A binder for this site on a putative PIN family toxin from Meiothermus had to cover greasy helical side chains set among polar and charged groups. Burying the greasy ones is favorable, but any polar group that loses its water needs a new partner. The binder was a nanobody, numbered here sequentially along its chain, as is the target. All structures and binding outcomes were computed predictions, and none came from an assay.

Target: MRIVLDTNVFVSSLLSKPGSTTRRIRKAWEKGAFEVCTSEYQIEEIRRILNEKFRVLTTTSERAELIAEIRKACILIEPKQKRGLSKDEDDNPLLDLAVEAGAQYMVSGDEHVVSVKHKRLKILTPAQFLEQIKQSL

Starting nanobody: QVQLVESGGGLVRTGGSLRLSCAASGSGVILDSTKWYRQAPGLQREWIATIEADGTVKYASSVEGRFTGSRENEETVYLYLNNLEPEDTAVYYCEVRDFADSRRYWGQGTQVTVSS

Co-folded model of the target and the binder:
Amino acid sequence: MRIVLDTNVFVSSLLSKPGSTTRRIRKAWEKGAFEVCTSEYQIEEIRRILNEKFRVLTTTSERAELIAEIRKACILIEPKQKRGLSKDEDDNPLLDLAVEAGAQYMVSGDEHVVSVKHKRLKILTPAQFLEQIKQSL
Amino acid sequence: QVQLVESGGGLVRTGGSLRLSCAASGSGVILDSTKWYRQAPGLQREWIATIEADGTVKYASSVEGRFTGSRENEETVYLYLNNLEPEDTAVYYCEVRDFADSRRYWGQGTQVTVSS
């Protein structure tokens, strides 16, 4: 099963308290419950957000370890086609990634992203996705 | 559901100090930005401070130099109210943007009363 995680899901998985929804999703990924696809664009966005918005709430080691895990364990996809699936153009790079990767799910807390409809891609909140995979754990 | 709680209000004398908190504990919220407002009886709600995710703070001129905002952790910010005057009497509210869902949430408010 291939999925795409919204950038904020990755960042939240580092910042949130143990047992949170996004930490549980990250632990399931680390245990091999599903495959995560990413792009260089998303990796740089994660790095920028951690260093600019959350530098004081994280250590340099924590930020580097997350980026290294993503580079080592994610499937790197570079989308070639812009599809305009969302009216909010800032969402489209990740949506294009998800479609190009053939992802079954994209996981996002953002209502603009979750409202996007696509024939083969299901977009779920973190809580909905965790419920979706509950029986596979 | 996000539950946002302001606390730390109370009754103080002129020249006194209070620490207000804005907390989203138990909800999994990560604060992106937090705005503080106040509303005195019969007046419109007044913006007084913005605490950004990176800890930078902007103030309205009416409180600059007396109030100090800070980020405590991913779920909590503080507003330190110093050298309080009777004109600071109001209900104080925070509005937060949740990093995870990009939605804005309001708390129910905390009363600050400054006596002469």

Each variant was made from the best design so far, the parent, and compared with it. All swaps were in the nanobody.

## Variant 1

Leu31Glu replaced a CDR1 residue that grazed target Phe54, and Asp101Glu lengthened a CDR3 residue lying against target Gly109. The modelled interaction became much weaker, with no reliable pose. A new charge beside an aromatic ring may have been costly, but the swaps could not be judged separately.

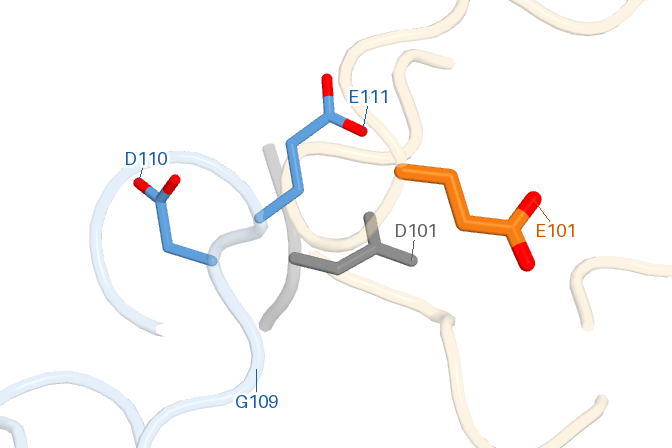
Asp101Glu near target Gly109, Asp110 and Glu111, overlaid on the parent's pose, with the old side chain gray, the new one orange and target residues blue. The close-ups each come from a single predicted structure, whose polar contacts are dashed; the text follows the consensus of the predictions, so the two can differ.

## Variant 2

Phe99Pro and Ser102Arg both altered CDR3. Phe99 had packed against target Asn8, Val11, Ile49 and Phe54, its backbone hydrogen bonding to Asn8, while Ser102 brushed target Asp110. The modelled interaction weakened sharply, and no dependable pose emerged. Proline, which lacks both an aromatic ring and a backbone NH, was the likelier cause.

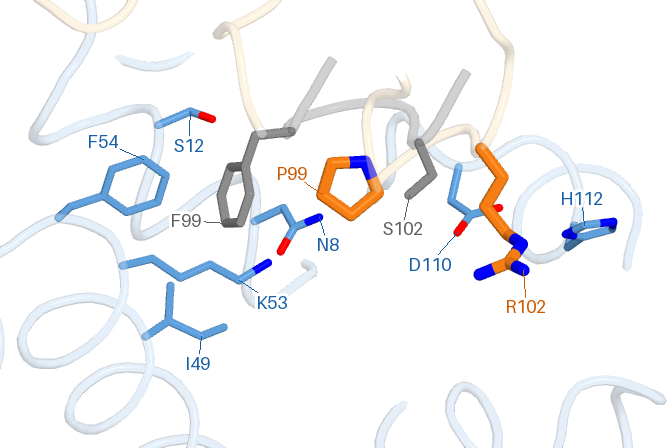
Phe99Pro and Ser102Arg on the parent's pose, near target Asn8, Ile49, Phe54 and Asp110.

## Variant 3

Phe99Leu alone changed the ring that contacted target Asn8, Val11, Ile49 and Phe54. The modelled interaction got weaker. Leucine gained target Ser12 but lost Ile49 and the hydrogen bond to Asn8, suggesting that this patch needed the reach of a ring as well as greasiness.

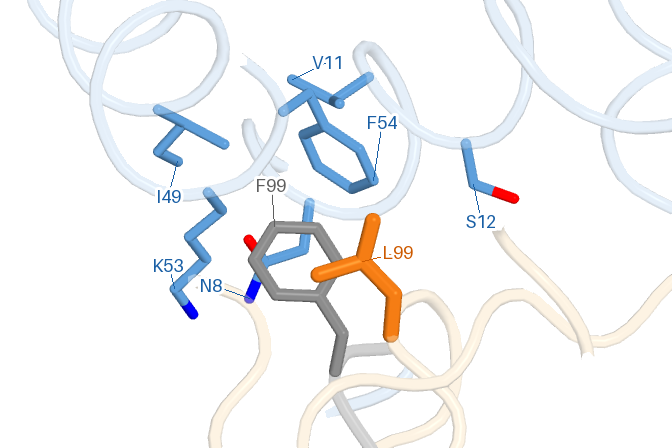
Phe99Leu among target Asn8, Val11, Ser12, Ile49 and Phe54.

## Variant 4

Ala100Asn enlarged a CDR3 residue that only skimmed target Asn8, Ser12, Gly109 and Asp110. The modelled interaction grew stronger, and this variant became the parent. Asn100 hydrogen bonded to target Ser12, probably using space that alanine had left empty, although nanobody Asp101 lost its packing on target Gly109.

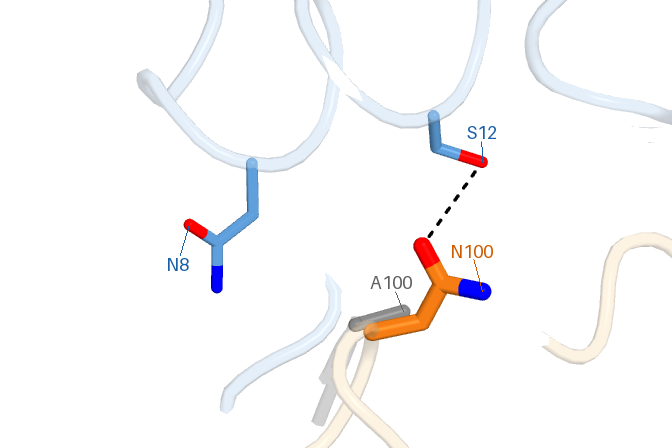
Ala100Asn beside target Asn8 and Ser12.

## Variant 5

Gly28Asp added a side chain where CDR1 passed lightly over target Ser12, Ser16 and Ser20, and Ser102Lys placed an amine near target Asp110. The modelled interaction strengthened, and both swaps were carried forward.

Asp28 hydrogen bonded to target Ser16, Ser20 and Thr22, and to the backbone of Thr21 and Thr22. Such clustered hydroxyls and backbone NH groups at the start of a helix suit a carboxylate. Lys102 formed a salt bridge with target Asp110, while Asn100 lost its bond to Ser12. Either swap, or both, could explain the gain.

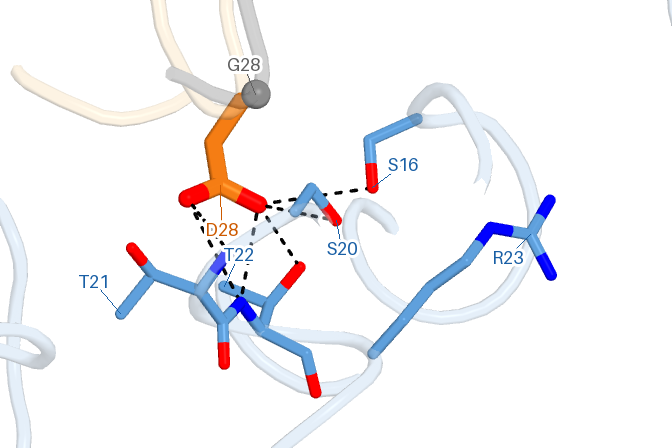
Gly28Asp beside target Ser16, Ser20, Thr21 and Thr22.

## Variant 6

Asp28Lys reversed the charge in that hydrogen bond network, and Asp32Phe removed a CDR1 salt bridge to target Lys53. The result was a far weaker modelled interaction without a trustworthy pose. Neither new side chain can accept hydrogen bonds as aspartate does, so both may have contributed.

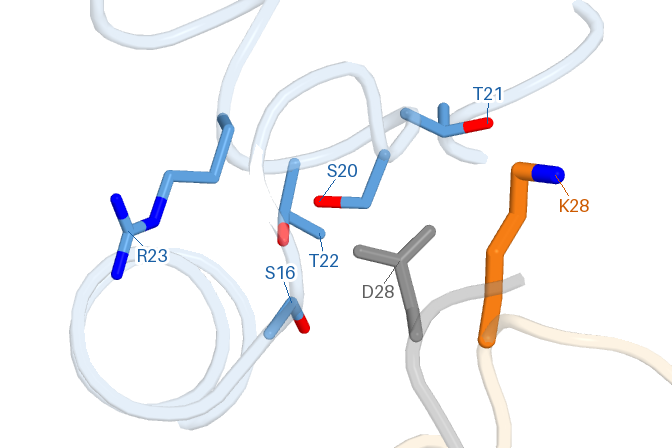
Asp28Lys near target Ser16, Ser20, Thr21, Thr22 and Arg23.

## Variant 7

Asp28Val replaced the same networked carboxylate, while Asp54Gly trimmed a CDR2 residue that packed on target Lys53 and shared a backbone hydrogen bond with it. The modelled interaction was much weaker. Gly54 kept only the backbone bond, Val28 made no lasting contact, and nanobody Ser27 let go of target Thr21. This part of CDR1 had apparently lost its anchor.

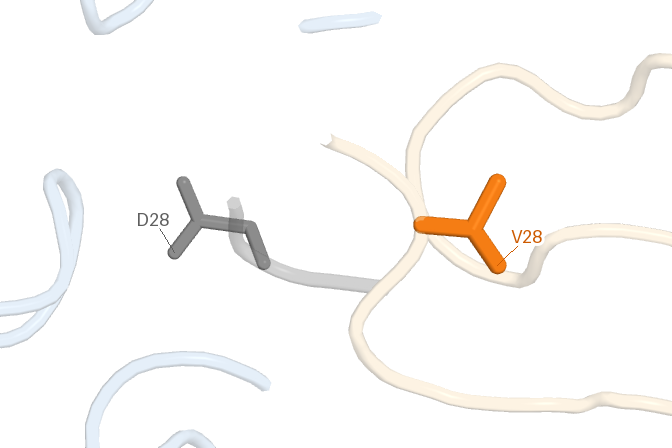
Asp28Val with the parent laid onto the new pose and no target residue near enough to draw.

## Variant 8

Gly26Trp enlarged a CDR1 position with no stable target contact, and Phe99His changed the ring facing target Val11, Ile49 and Phe54. The modelled interaction weakened greatly. Trp26 found no partner and His99 kept phenylalanine's contacts, but the Asp28 bond to target Ser16 and the Lys102 salt bridge disappeared. A polar ring may have suited the greasy patch poorly, or losing glycine may have strained CDR1.

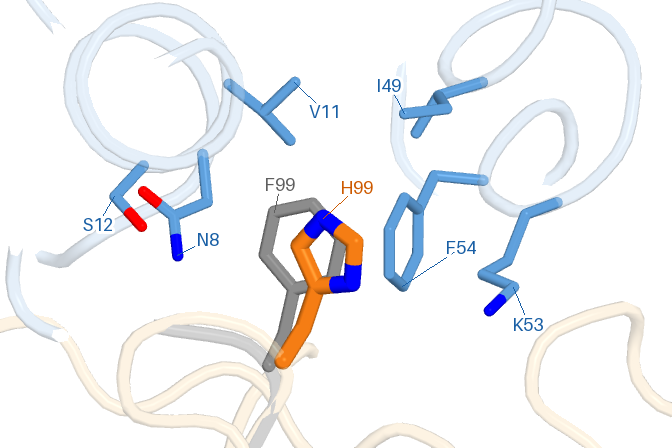
Phe99His among target Asn8, Val11, Ile49 and Phe54.

## Variant 9

Gly26Met changed the same noncontacting glycine, and Lys102His replaced the salt bridge partner of target Asp110. A weaker modelled interaction followed. His102, probably neutral, still packed on Asp110 and hydrogen bonded to target Asn8, but made no salt bridge. Met26 stayed free while Ser27 and Asp28 lost bonds to target Thr21 and Ser16, respectively, so either loop could have been responsible.

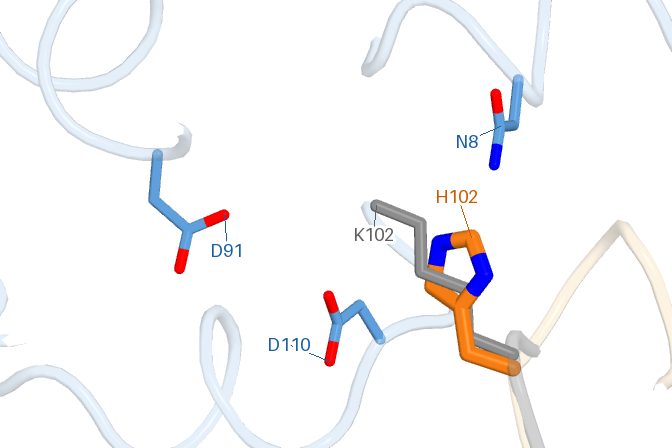
Lys102His near target Asn8, Asp91 and Asp110.

## Variant 10

Asp32Gly and Phe99Ser shrank the residues that paired with target Lys53 and covered the patch around target Phe54. The modelled interaction became far weaker, and the pose was uncertain. Presumably neither small replacement could do its predecessor's job.

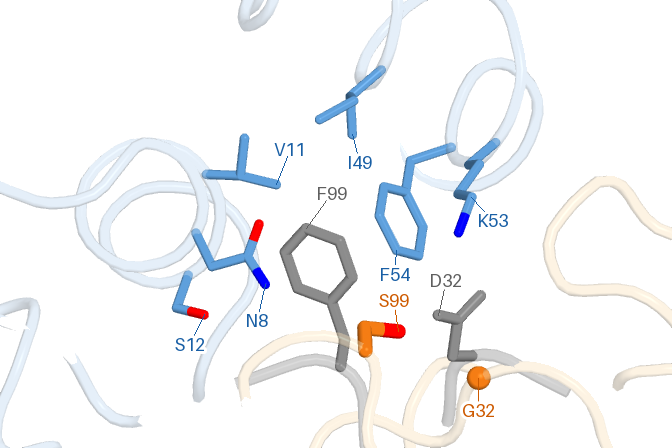
Phe99Ser and Asp32Gly on the parent's pose, near target Val11, Ile49, Lys53 and Phe54.

## Variant 11

Asp32Tyr alone replaced the carboxylate paired with target Lys53. The modelled interaction weakened substantially. Tyrosine only grazed target Lys53 and Phe54, and new packing of nanobody Ala53 on Phe54 did not compensate. This isolated swap suggested that the salt bridge was worth more than aromatic bulk.

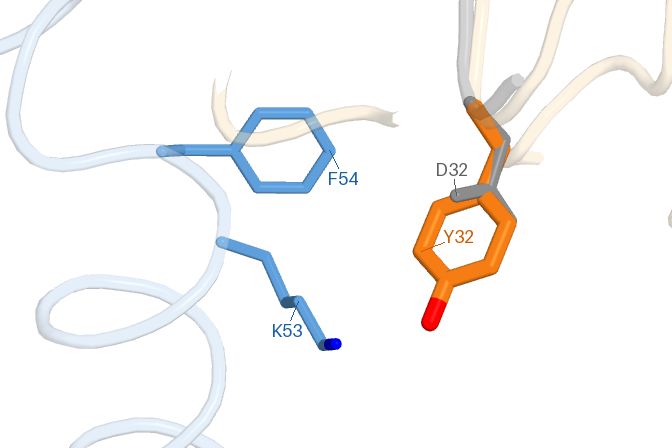
Asp32Tyr beside target Lys53 and Phe54.

## Variant 12

Asp28Asn neutralized the residue bonded to target Ser16, Ser20, Thr21 and Thr22, and Asp32Phe again replaced the partner of target Lys53. The modelled interaction got much weaker. Asn28 kept its bonds to the target backbone but none to the hydroxyls, and Phe32 packed on target Lys53 and Phe54. Nonpolar contact apparently could not repay the lost polar bonds.

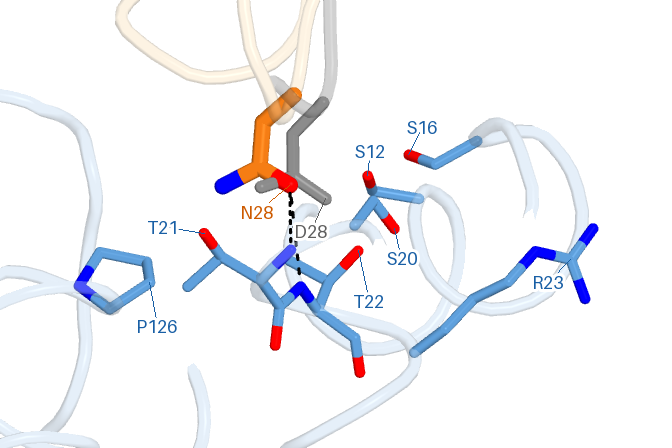
Asp28Asn near target Ser16, Ser20, Thr21 and Thr22.

## Variant 13

Asn100Leu replaced an amide that by now sat only loosely among target Asn8, Val9, Ser12, Thr22, Gly109, Asp110 and Pro126. Lys102Arg changed the cation paired with target Asp110. The modelled interaction got stronger, making this variant the parent.

Leu100 packed against target Asn8, Val9, Thr22, Gly109 and Pro126, and Arg102 preserved the salt bridge. Better filling of a partly nonpolar hollow was a plausible reason, though arginine may have shared the credit.

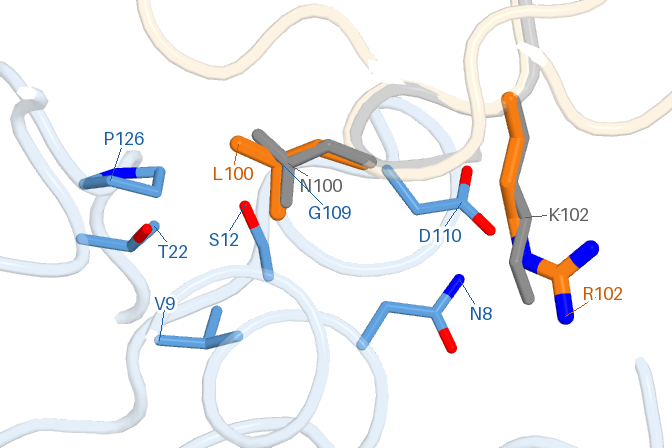
Asn100Leu and Lys102Arg near target Asn8, Val9, Thr22, Asp110 and Pro126.

## Variant 14

Gly26Trp again enlarged the noncontacting glycine, while Leu100Met changed the side chain filling that hollow. The modelled interaction was considerably weaker. Met100 kept all of leucine's partners except target Gly109, and Trp26 made no steady contact. These and small shifts elsewhere did not readily explain so large a loss.

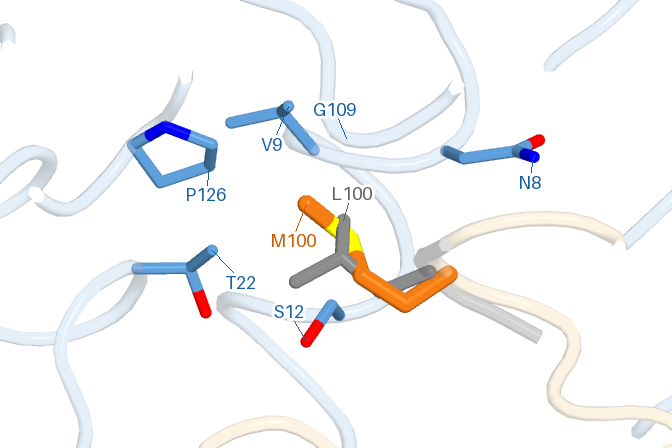
Leu100Met among target Asn8, Val9, Thr22, Gly109 and Pro126.

## Variant 15

Asp28Val and Phe99Leu replaced the residues engaging the target's hydroxyl cluster and greasy patch. The modelled interaction weakened severely. Val28 merely packed on target Thr21, Ser27 lost its bonds there, and Leu99 again missed target Ile49. Two anchors were probably impaired at once, outweighing a salt bridge gained between nanobody Arg103 and target Glu111.

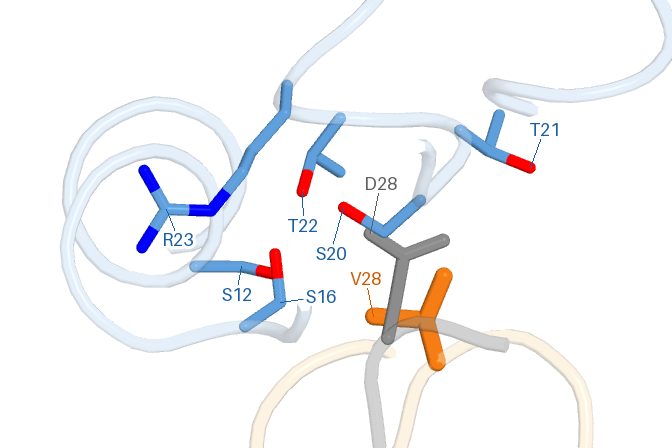
Asp28Val near target Ser16, Ser20, Thr21 and Thr22.

## Variant 16

Gly26Asn changed the free glycine, and Ile30Thr altered a CDR1 residue packed against target Ser12, Leu15, Ser16 and Phe54. The modelled interaction became much weaker. Thr30 retained only Leu15 and Phe54, Asn26 found no partner, and Ser27 and Asp28 lost bonds to target Thr21 and Ser20, respectively. Poorer packing or a disturbed loop could have been the cause.

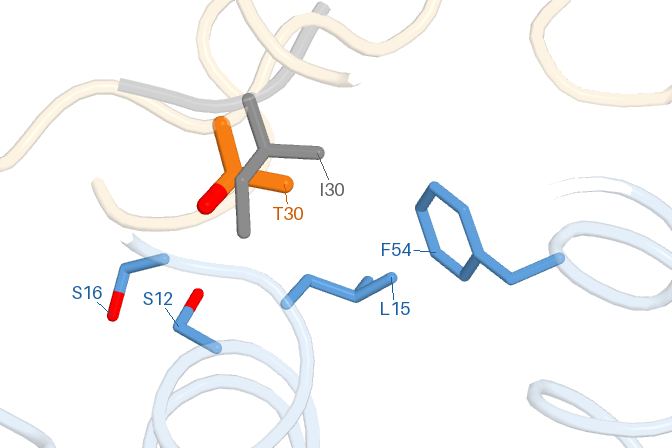
Ile30Thr among target Ser12, Leu15, Ser16 and Phe54.

## What the target wanted

The best design was variant 13, which differed from the start by Gly28Asp, Ala100Leu and Ser102Arg. Its modelled interaction was far stronger than the starting nanobody's, and its interface was confidently predicted.

Final nanobody: QVQLVESGGGLVRTGGSLRLSCAASGSDVILDSTKWYRQAPGLQREWIATIEADGTVKYASSVEGRFTGSRENEETVYLYLNNLEPEDTAVYYCEVRDFLDRRRYWGQGTQVTVSS

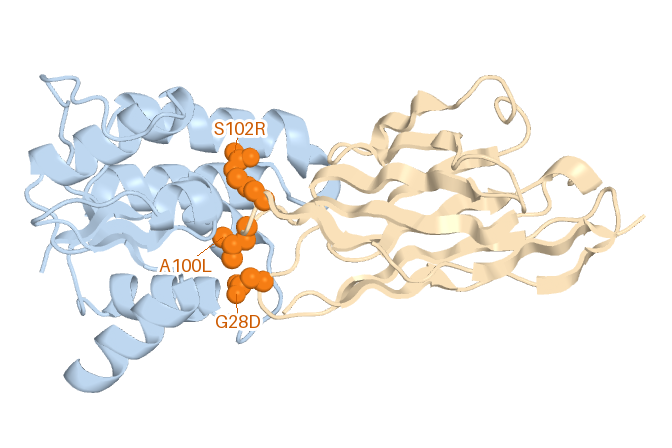
The final complex, with the target pale blue, the nanobody pale orange and side chains that differ from the start as orange spheres.

The predictions favored a nonpolar core in the nanobody: Phe99 reaching target Val11, Ile49 and Phe54, Ile30 against target Leu15 and Phe54, and Leu100 beside target Val9 and Pro126. Around it, they favored Asp28 in the target's serine and threonine cluster, Asp32 opposite target Lys53, and lysine or arginine at 102 opposite target Asp110.

They disfavored replacing either aspartate, or putting a smaller or more polar residue at 99. Every variant that replaced Gly26 also had a weaker modelled interaction, perhaps because CDR1 needed its flexibility. That swap was never made alone, however, and the clearest evidence, from single swaps, was for keeping Phe99 and Asp32 and for giving position 100 more than an alanine.